The target is the translesion error-prone DNA polymerase V autoproteolytic subunit from Prevotella.

Target sequence: MKKNKLIDGTEIIGLEAEKAVSLPLYEGGSAGFESPAADYAHESLDMNERFVHHPEASYFLRIKGDSMIGAGIMDGDICLVDRMEEPQDGAIVAAWHNGGQVVKYLDTSTREQGFLRLVPANPAYPPIIVDANDQFIIQGVVTSVHRDTTKHRCTP

Starting minibinder sequence: SYRIENPIELYFEVQKFHSLGIEIKKMKVEGNKVYITIAKSSLKNVEALKRLLELIREEGYEVFVEVE

In silico complex, binder last:
């Protein structure tokens, strides 16, 4: 079991296990009605524990562009990508395609015909057809999306 | 036969090696040749890497590996 050390008043971090950050998780917050349990945090949430299932096989990818806005993935968002997740039909994948990294829906419905589709969640962009002549590999599955909302305000 | 006739199927079989600690960054199939680029850290997983290369060769390909 590893511990953080202080050297000359400075805490040394990164040579030991990652810090757990467990925060209260409250239920409800719609209809405005309180339940007896809504006022108390009976559960807690650590974002890393909740979302990062394979830390050694996971990485963050910052999204550029708007091809996935229909999936709720905006420019500047951070996607958590897990290389150990099996990419199934309909998954959001991070893939290498012909010299670049892309994030799209994976469509395997055409697999037996010898090609795949990488499908944007934005009608302004056409699907990408992946065939035998392409450079292609699925690098991982996008398992969560994170956005810092403090820079933009949205009013109803 | 169990042979992979469709290169698209090879992509999926190769991708499964991510769960064995082989990080495949890039892949290209050209005729009977397969070019893969793997992360340097993948070299720690010798048995998995051997299995990956064997899979590709058993499917009838010559395989070329670059490390990044």
């Amino acid at each position: 079991m590893k511990k953080n050390k202080l050297i000359d008043g400075t805490e040394i971090i990164g040579l030991e296990a990652e810090k757990a950050v467990s925060l209260p998780l409250y239920e409800g917050g719609s209809a405005g009605f309180e339940s007896p349990a809504a006022d108390y945090a009976h559960e807690s949430l650590d974002m890393n524990e909740r979302f990062v299932h394979h830390p050694e096989a996971s990485y963050f990818l910052r999204i550029k562009g708007d091809s996935m806005i229909g999936a709720g993935i905006m420019d500047g968002d951070i996607c958590l990508v897990d290389r150990m997740e099996e990419p199934q039909d309909g998954a959001i994948v991070a893939a290498w395609h012909n010299g670049g990294q892309v994030v799209k829906y994976l469509d395997t419905s055409t697999r037996e015909q010898g090609f795949l589709r990488l499908v944007p969640a934005n009608p302004a962009y056409p699907p990408i057809i992946v065939d035998a002549n392409d450079q292609f590999i699925i690098q991982g599955v996008v398992t969560s999306v994170h956005r810092d909302t403090t820079k933009h305000r949205c009013t109803p | 036969s169990y042979r992979i006739e469709n290169p698209i199927e090879l992509y999926f079989e190769v991708q499964k090696f991510h769960s064995l600690g082989i990080e495949i960054k890039k892949m290209k199939v050209e005729g009977n040749k397969v070019y893969i680029t793997i992360a340097k850290s993948s070299l720690k997983n010798v048995e998995a890497l051997k299995r990956l290369l064997e899979l590709i060769r058993e499917e009838g390909y010559e395989v070329f590996v670059e490390v990044e």

Nothing here is measured: the structures are computed, and each change is judged by the score a prediction model gives the interface.

The first candidate combines two changes to the binder, I24W and K25Q. In the starting design, the loop residue I24 rests against target I137, and K25, in the first strand, forms a backbone hydrogen bond to target Q139. The pair is predicted to be strongly deleterious and is dropped. The binder cannot be placed on the target with confidence, so there are no new contacts to interpret, and either change could be responsible.

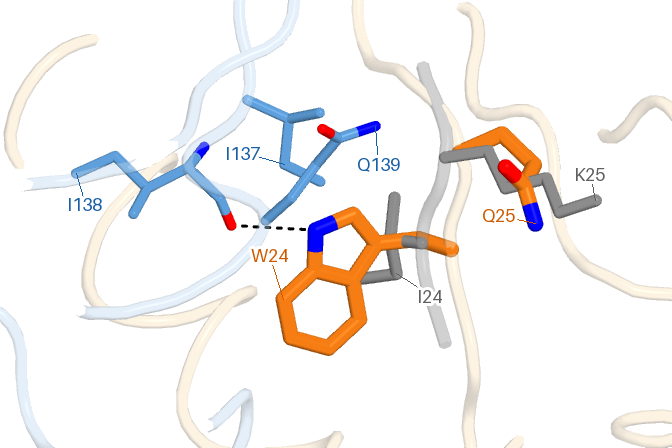
I24W and K25Q near target I137, I138 and Q139, with old side chains in gray, new ones in orange and target residues in blue. Each close-up shows one of several predicted models, with close polar atoms joined by dashes; the text follows the consensus of the predictions, so the two can differ.

The next candidate makes K25Q alone, at the position whose backbone bonds to target Q139. The change is predicted to be roughly neutral, and the starting design stays. Glutamine keeps the bond, as expected of a main-chain interaction. This points to I24W as the likely cause of the earlier loss, perhaps because tryptophan is too bulky there.

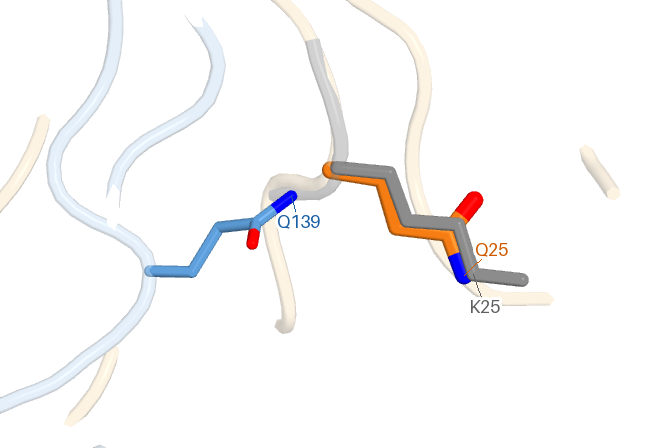
K25Q beside target Q139.

Farther along the strand, V29F enlarges a residue that only grazes target A132. By the score, this candidate is inferior to the starting design. Phenylalanine makes no more of that contact than valine does, and although binder I8 now reaches target R111, binder K25 loses its bond to target Q139. The extra bulk may shift the strand.

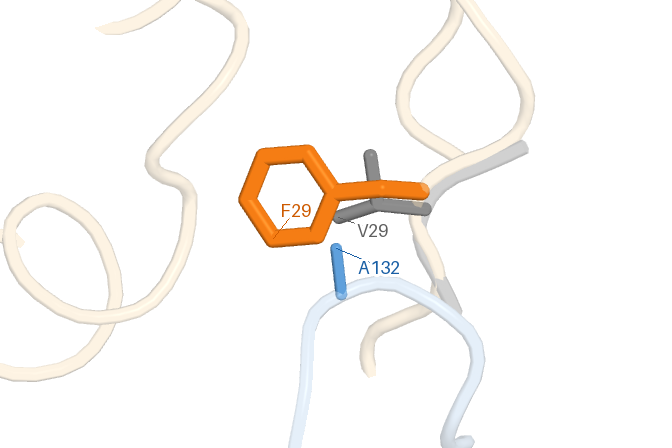
V29F beside target A132.

In the binder's first helix, Y11 lies against target F136 and forms a hydrogen bond to the backbone of target D134. Y11F removes its hydroxyl group. The change is predicted to be beneficial, and this candidate becomes the best design so far. The ring still meets target F136, while the hydrogen bond is gone. That bond may not repay the cost of burying a polar group in a largely nonpolar site.

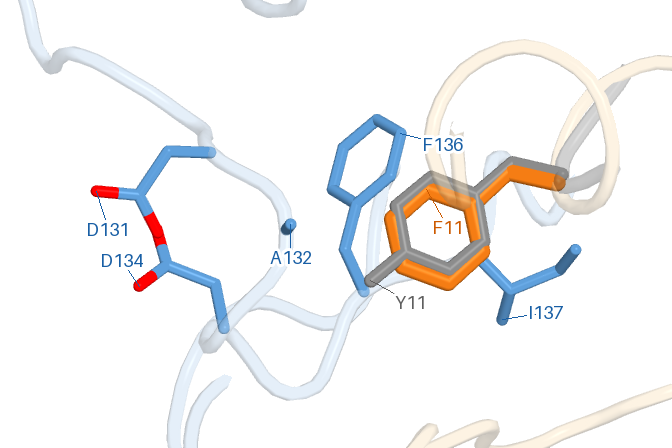
Y11F among target A132, D134, F136 and I137.

With F11 carried forward, K28L replaces a strand lysine that lies along target Q135 and donates a hydrogen bond to the backbone of target N133. The candidate is far inferior by the score. Leucine still touches target Q135 but cannot form the bond, which may secure this end of the strand. Elsewhere, binder H18 gains a bond to the backbone of target R83, and binder F12 loses contact with target I138.

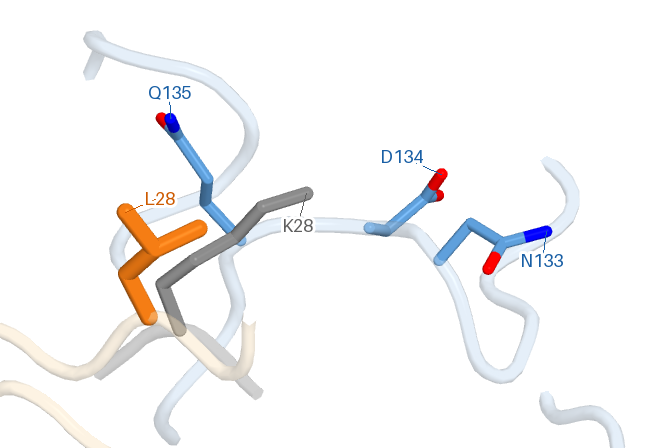
K28L near target N133, D134 and Q135.

I8L alters a helix residue nestled among target G114, F115, L116, V130 and D131. The score is essentially unchanged, so I8 remains. Leucine covers much the same patch, trading target V130 for R111, which suggests that the site accepts either branching pattern in an aliphatic side chain of this size.

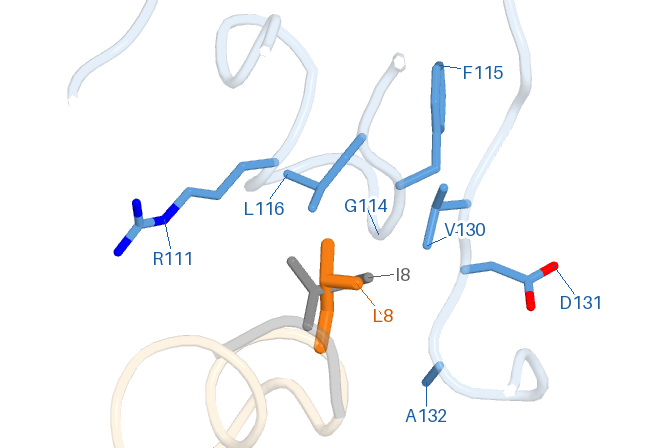
I8L among target R111, G114, F115, L116, V130 and D131.

K28I returns to the lysine that contacts target Q135 and the backbone of target N133. The predicted effect is strongly deleterious. Like leucine, isoleucine keeps the first contact and forfeits the hydrogen bond, and binder F12 again parts from target I138. Two differently shaped hydrocarbons giving the same result suggest that the lysine's amino group matters.

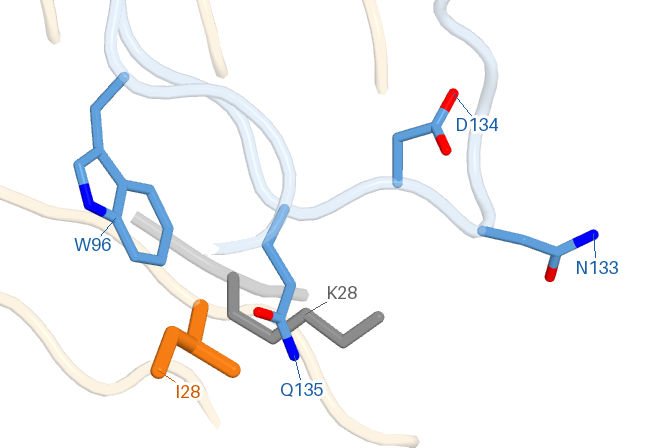
K28I near target W96, N133, D134 and Q135.

Also in the strand, K26 leans on target W96, and K26M substitutes an uncharged chain of similar length. This candidate scores as inferior to the best design so far. Methionine touches both W96 and Q135 of the target, but binder K25 loses its bond to target Q139, and binder M27 its contact with target I137. A less well seated strand may outweigh the added contact.

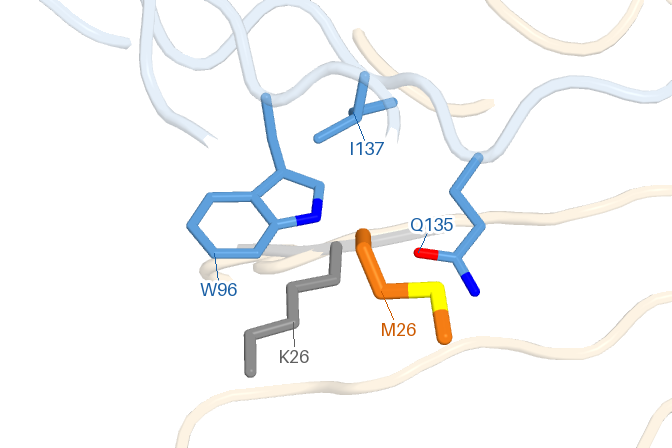
K26M near target W96, Q135 and I137.

E9Y places an aromatic ring where a helix glutamate lies against target R111 and forms a salt bridge with it. The change is predicted to be deleterious. Tyrosine scarcely reaches the arginine and has no negative charge to offer it, so the lost ion pair is the likely cost.

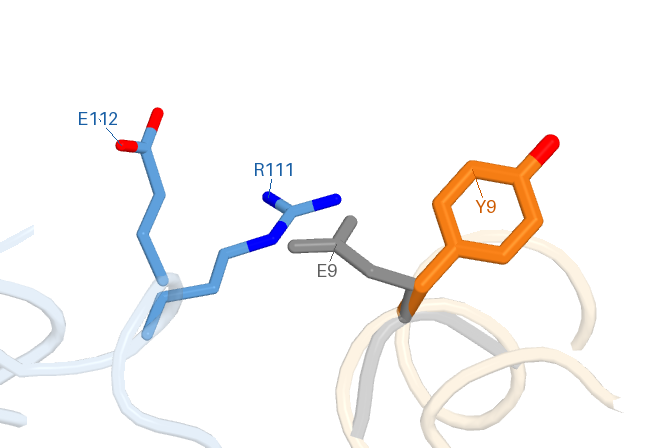
E9Y beside target R111 and E112.

The binder's loop residue E23 makes another salt bridge, with target R83, and E23L removes its charge. The result is inferior by the score. Leucine stays in contact with the arginine, but this modest nonpolar contact apparently does not make up for the salt bridge.

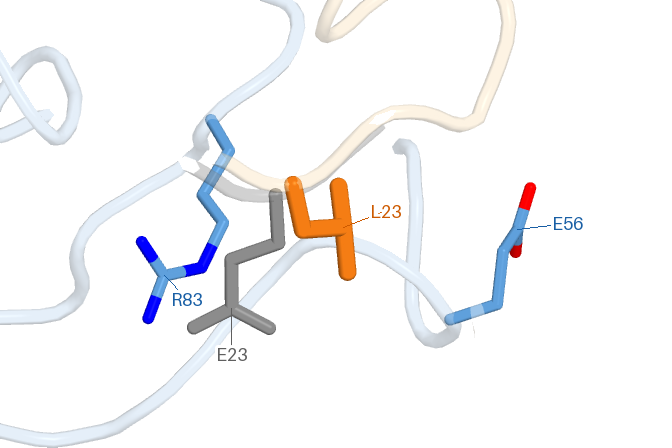
E23L near target E56 and R83.

The next candidate pairs E23W, at the glutamate bridged to target R83, with K26R, at the lysine against target W96. Together they are predicted to be beneficial, and both join F11 in the best design so far. Tryptophan gives up the salt bridge but spans target A57 and R83, while arginine touches target Q135 as well as W96. A broad ring may compensate for the lost charge where leucine cannot, and arginine extends its contacts while staying charged, unlike methionine. Neither change is tested alone, so the credit cannot be divided.

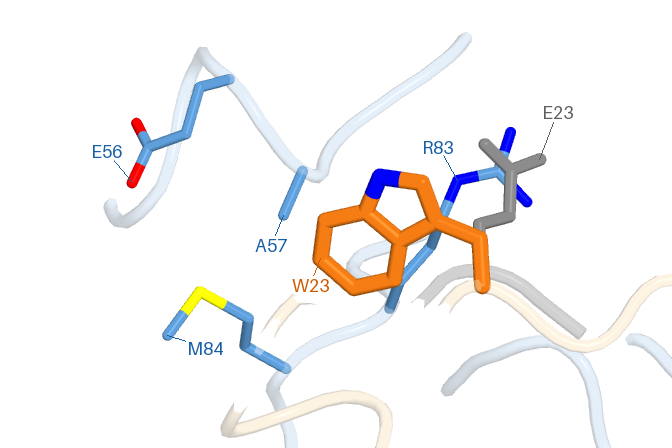
E23W among target E56, A57, R83 and M84.

E9H and I24L come together, altering the helix glutamate paired with target R111 and the loop isoleucine on target I137. By the score, the combination is inferior to the best design so far. Leucine preserves the contact with target I137, whereas histidine only brushes target R111. The resemblance to E9Y implicates the missing salt bridge, although I24L may contribute.

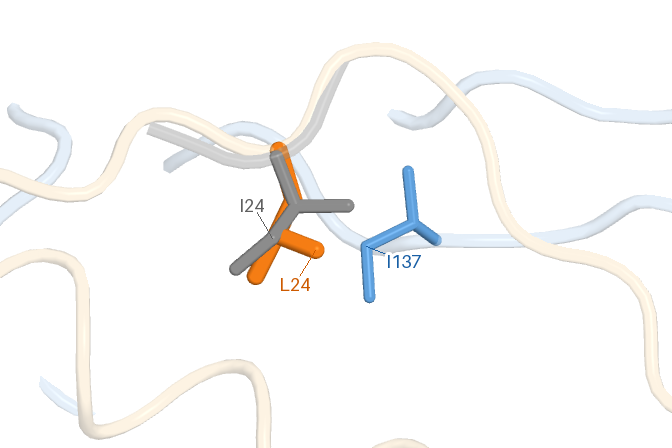
I24L beside target I137.

Another pair, I8K and W23P, replaces the helix residue touching target G114, F115, L116 and D131 and the loop residue covering target A57 and R83. The prediction is strongly deleterious. No reliable bound arrangement emerges, so contacts offer no explanation. A charge in a mostly nonpolar patch could be at fault, as could a proline that removes the large ring and restricts the loop.

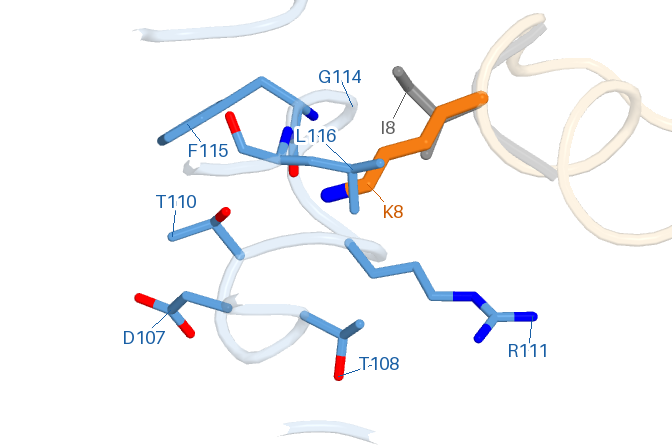
I8K, with the variant overlaid on the earlier design's pose, near target T108, R111, G114, F115 and L116.

M27F changes a strand residue whose backbone bonds to that of target F136 and whose side chain meets target I137. This candidate is far inferior by the score. Both interactions survive, but others shift: binder F11 gains nonpolar contacts, while binder F12 leaves target I138 and binder H18 loses a bond to the backbone of target Q139. The rigid ring may crowd the interface and displace the helix.

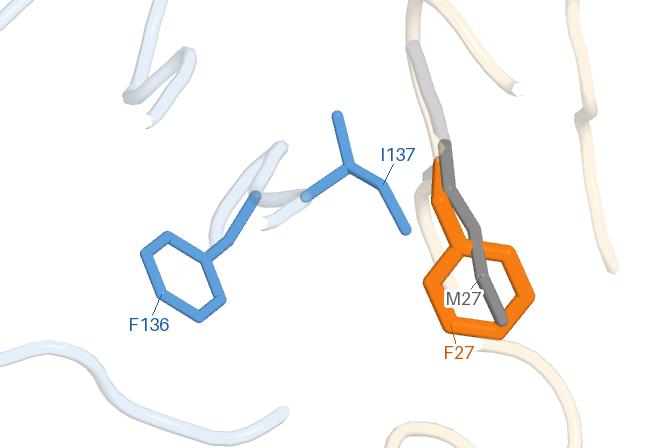
M27F beside target F136 and I137.

I8F puts a ring at the helix position facing target G114, F115, L116 and D131. The change is predicted to be deleterious. Phenylalanine keeps these neighbors and adds target V130 and A132, so the contacts alone do not explain the result. Since leucine is tolerated, the site may prefer a smaller, aliphatic group.

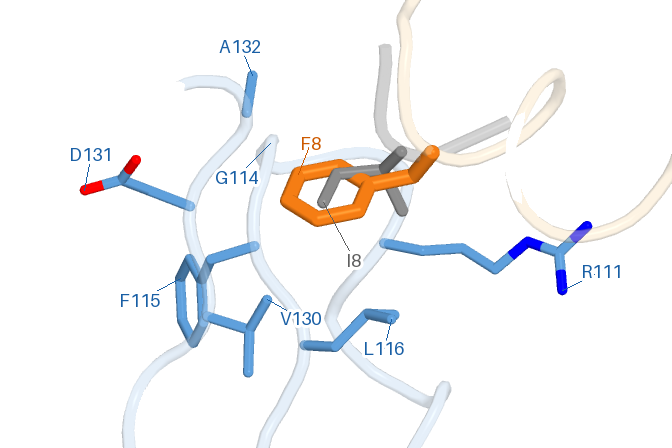
I8F among target G114, F115, L116, V130, D131 and A132.

F11K exchanges the helix ring that rests on target F136 for a flexible, charged chain. The score marks this candidate as greatly inferior. Lysine bonds to the backbones of target A132 and D134 but abandons F136, and binder H18 loses its hold on target Q139. As with tyrosine, hydrogen bonding from this position seems to be worth less than a purely nonpolar fit.

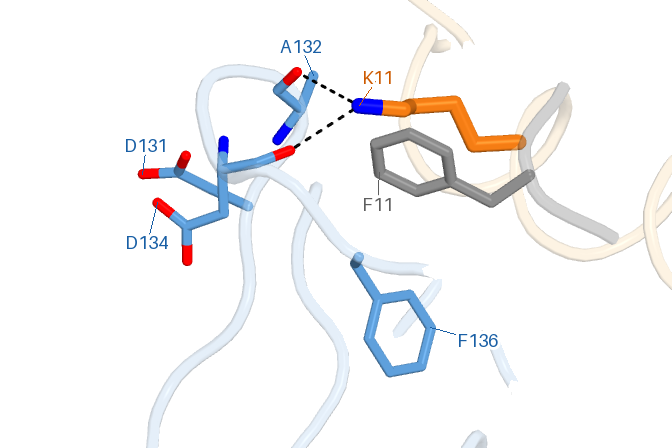
F11K near target D131, A132, D134 and F136.

At the same position, F11M replaces the ring on target F136 with a flexible, nonpolar chain. This change is predicted to be beneficial, and M11 joins W23 and R26 in the best design so far. Methionine reaches target I137 and I138 as well as F136, probably because it can bend to follow the surface. Binder Q15 also gains contact with target I137, although binder I8 draws away from target F115 and D131.

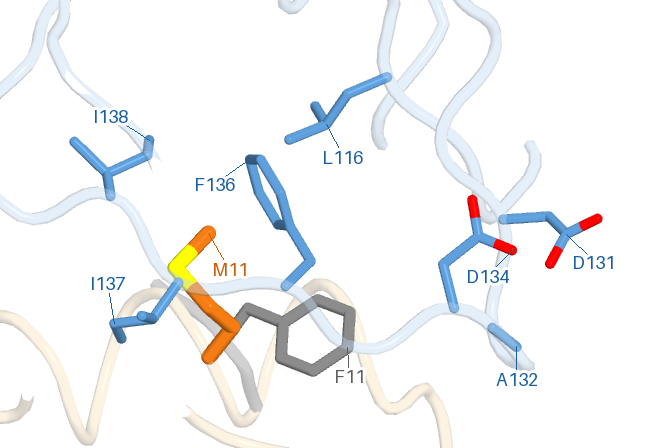
F11M among target L116, F136, I137 and I138.

P7E and I8M alter adjacent helix residues, which touch target A132 and L116, respectively. The pair is predicted to be strongly deleterious. Glutamate retains the contact with target A132, and methionine spreads over target G114, L116, V130, D131 and F136, so lost contacts do not account for the result. Proline may help shape the start of the helix, or nearby target aspartates may repel glutamate, but the two changes cannot be separated.

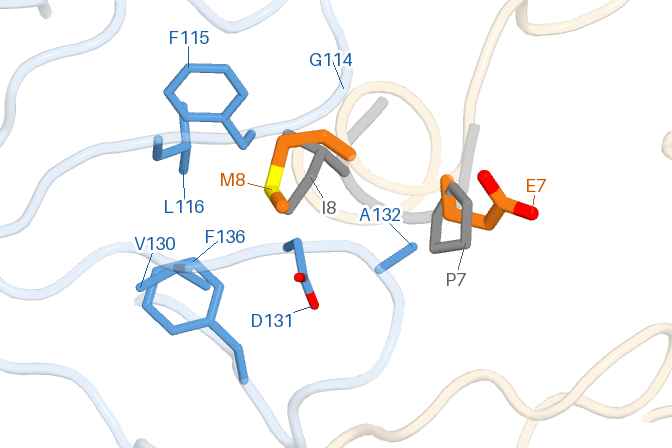
P7E and I8M near target G114, L116, V130, D131, A132 and F136.

M11W introduces the largest side chain where methionine lies across target F136, I137 and I138. The candidate is inferior by the score, and M11 stays. Tryptophan keeps target F136 but exchanges I137 and I138 for target L116, V130 and A132, and binder Q15 also loses target I137. The ring is probably too large and stiff to follow methionine's path.

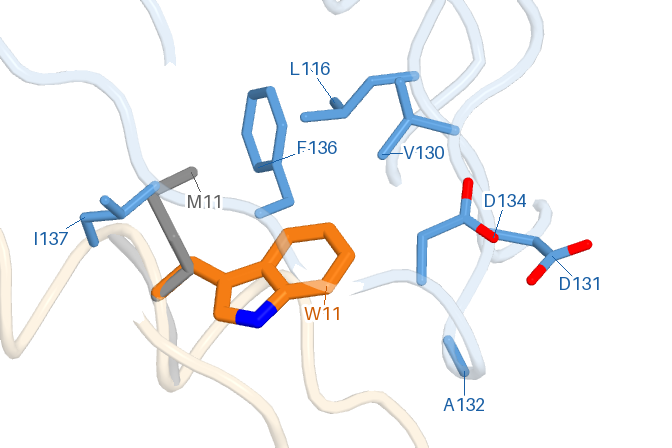
M11W among target L116, V130, A132, F136 and I137.

The best design overall carries Y11M, E23W and K26R. It is far superior to the starting design by the score, and its interface is predicted with confidence.

Final sequence: SYRIENPIELMFEVQKFHSLGIWIKRMKVEGNKVYITIAKSSLKNVEALKRLLELIREEGYEVFVEVE

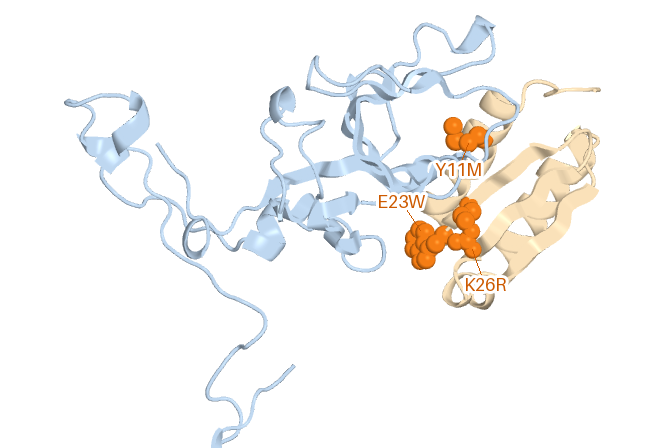
The whole final complex, with the target in pale blue, the binder in pale orange and the side chains that differ from the start as orange spheres.

Against this target, the predictions favor a binder whose helix covers the nonpolar surface formed by target L116, F136, I137 and I138, using binder positions 8, 11, 12 and 15. Position 11 does best with flexible, nonpolar methionine, and less well with a ring, a hydroxyl or a charge. Position 8 suits isoleucine or leucine better than phenylalanine. Alongside the helix, binder residues 25 and 27 make backbone hydrogen bonds to target Q139 and F136. Large rings are best avoided in this stretch of the binder at positions 27 and 29, and probably at 24.

Around this center, the predictions favor keeping two polar links: binder E9 to target R111, and binder K28 to the backbone of target N133. They also favor binder W23 over target A57 and R83 in combination with binder R26 against target W96 and Q135, whereas leucine at 23 and methionine at 26 are each disfavored. Touching more of the target is not enough in itself, since a side chain apparently must also match its site in size and polarity.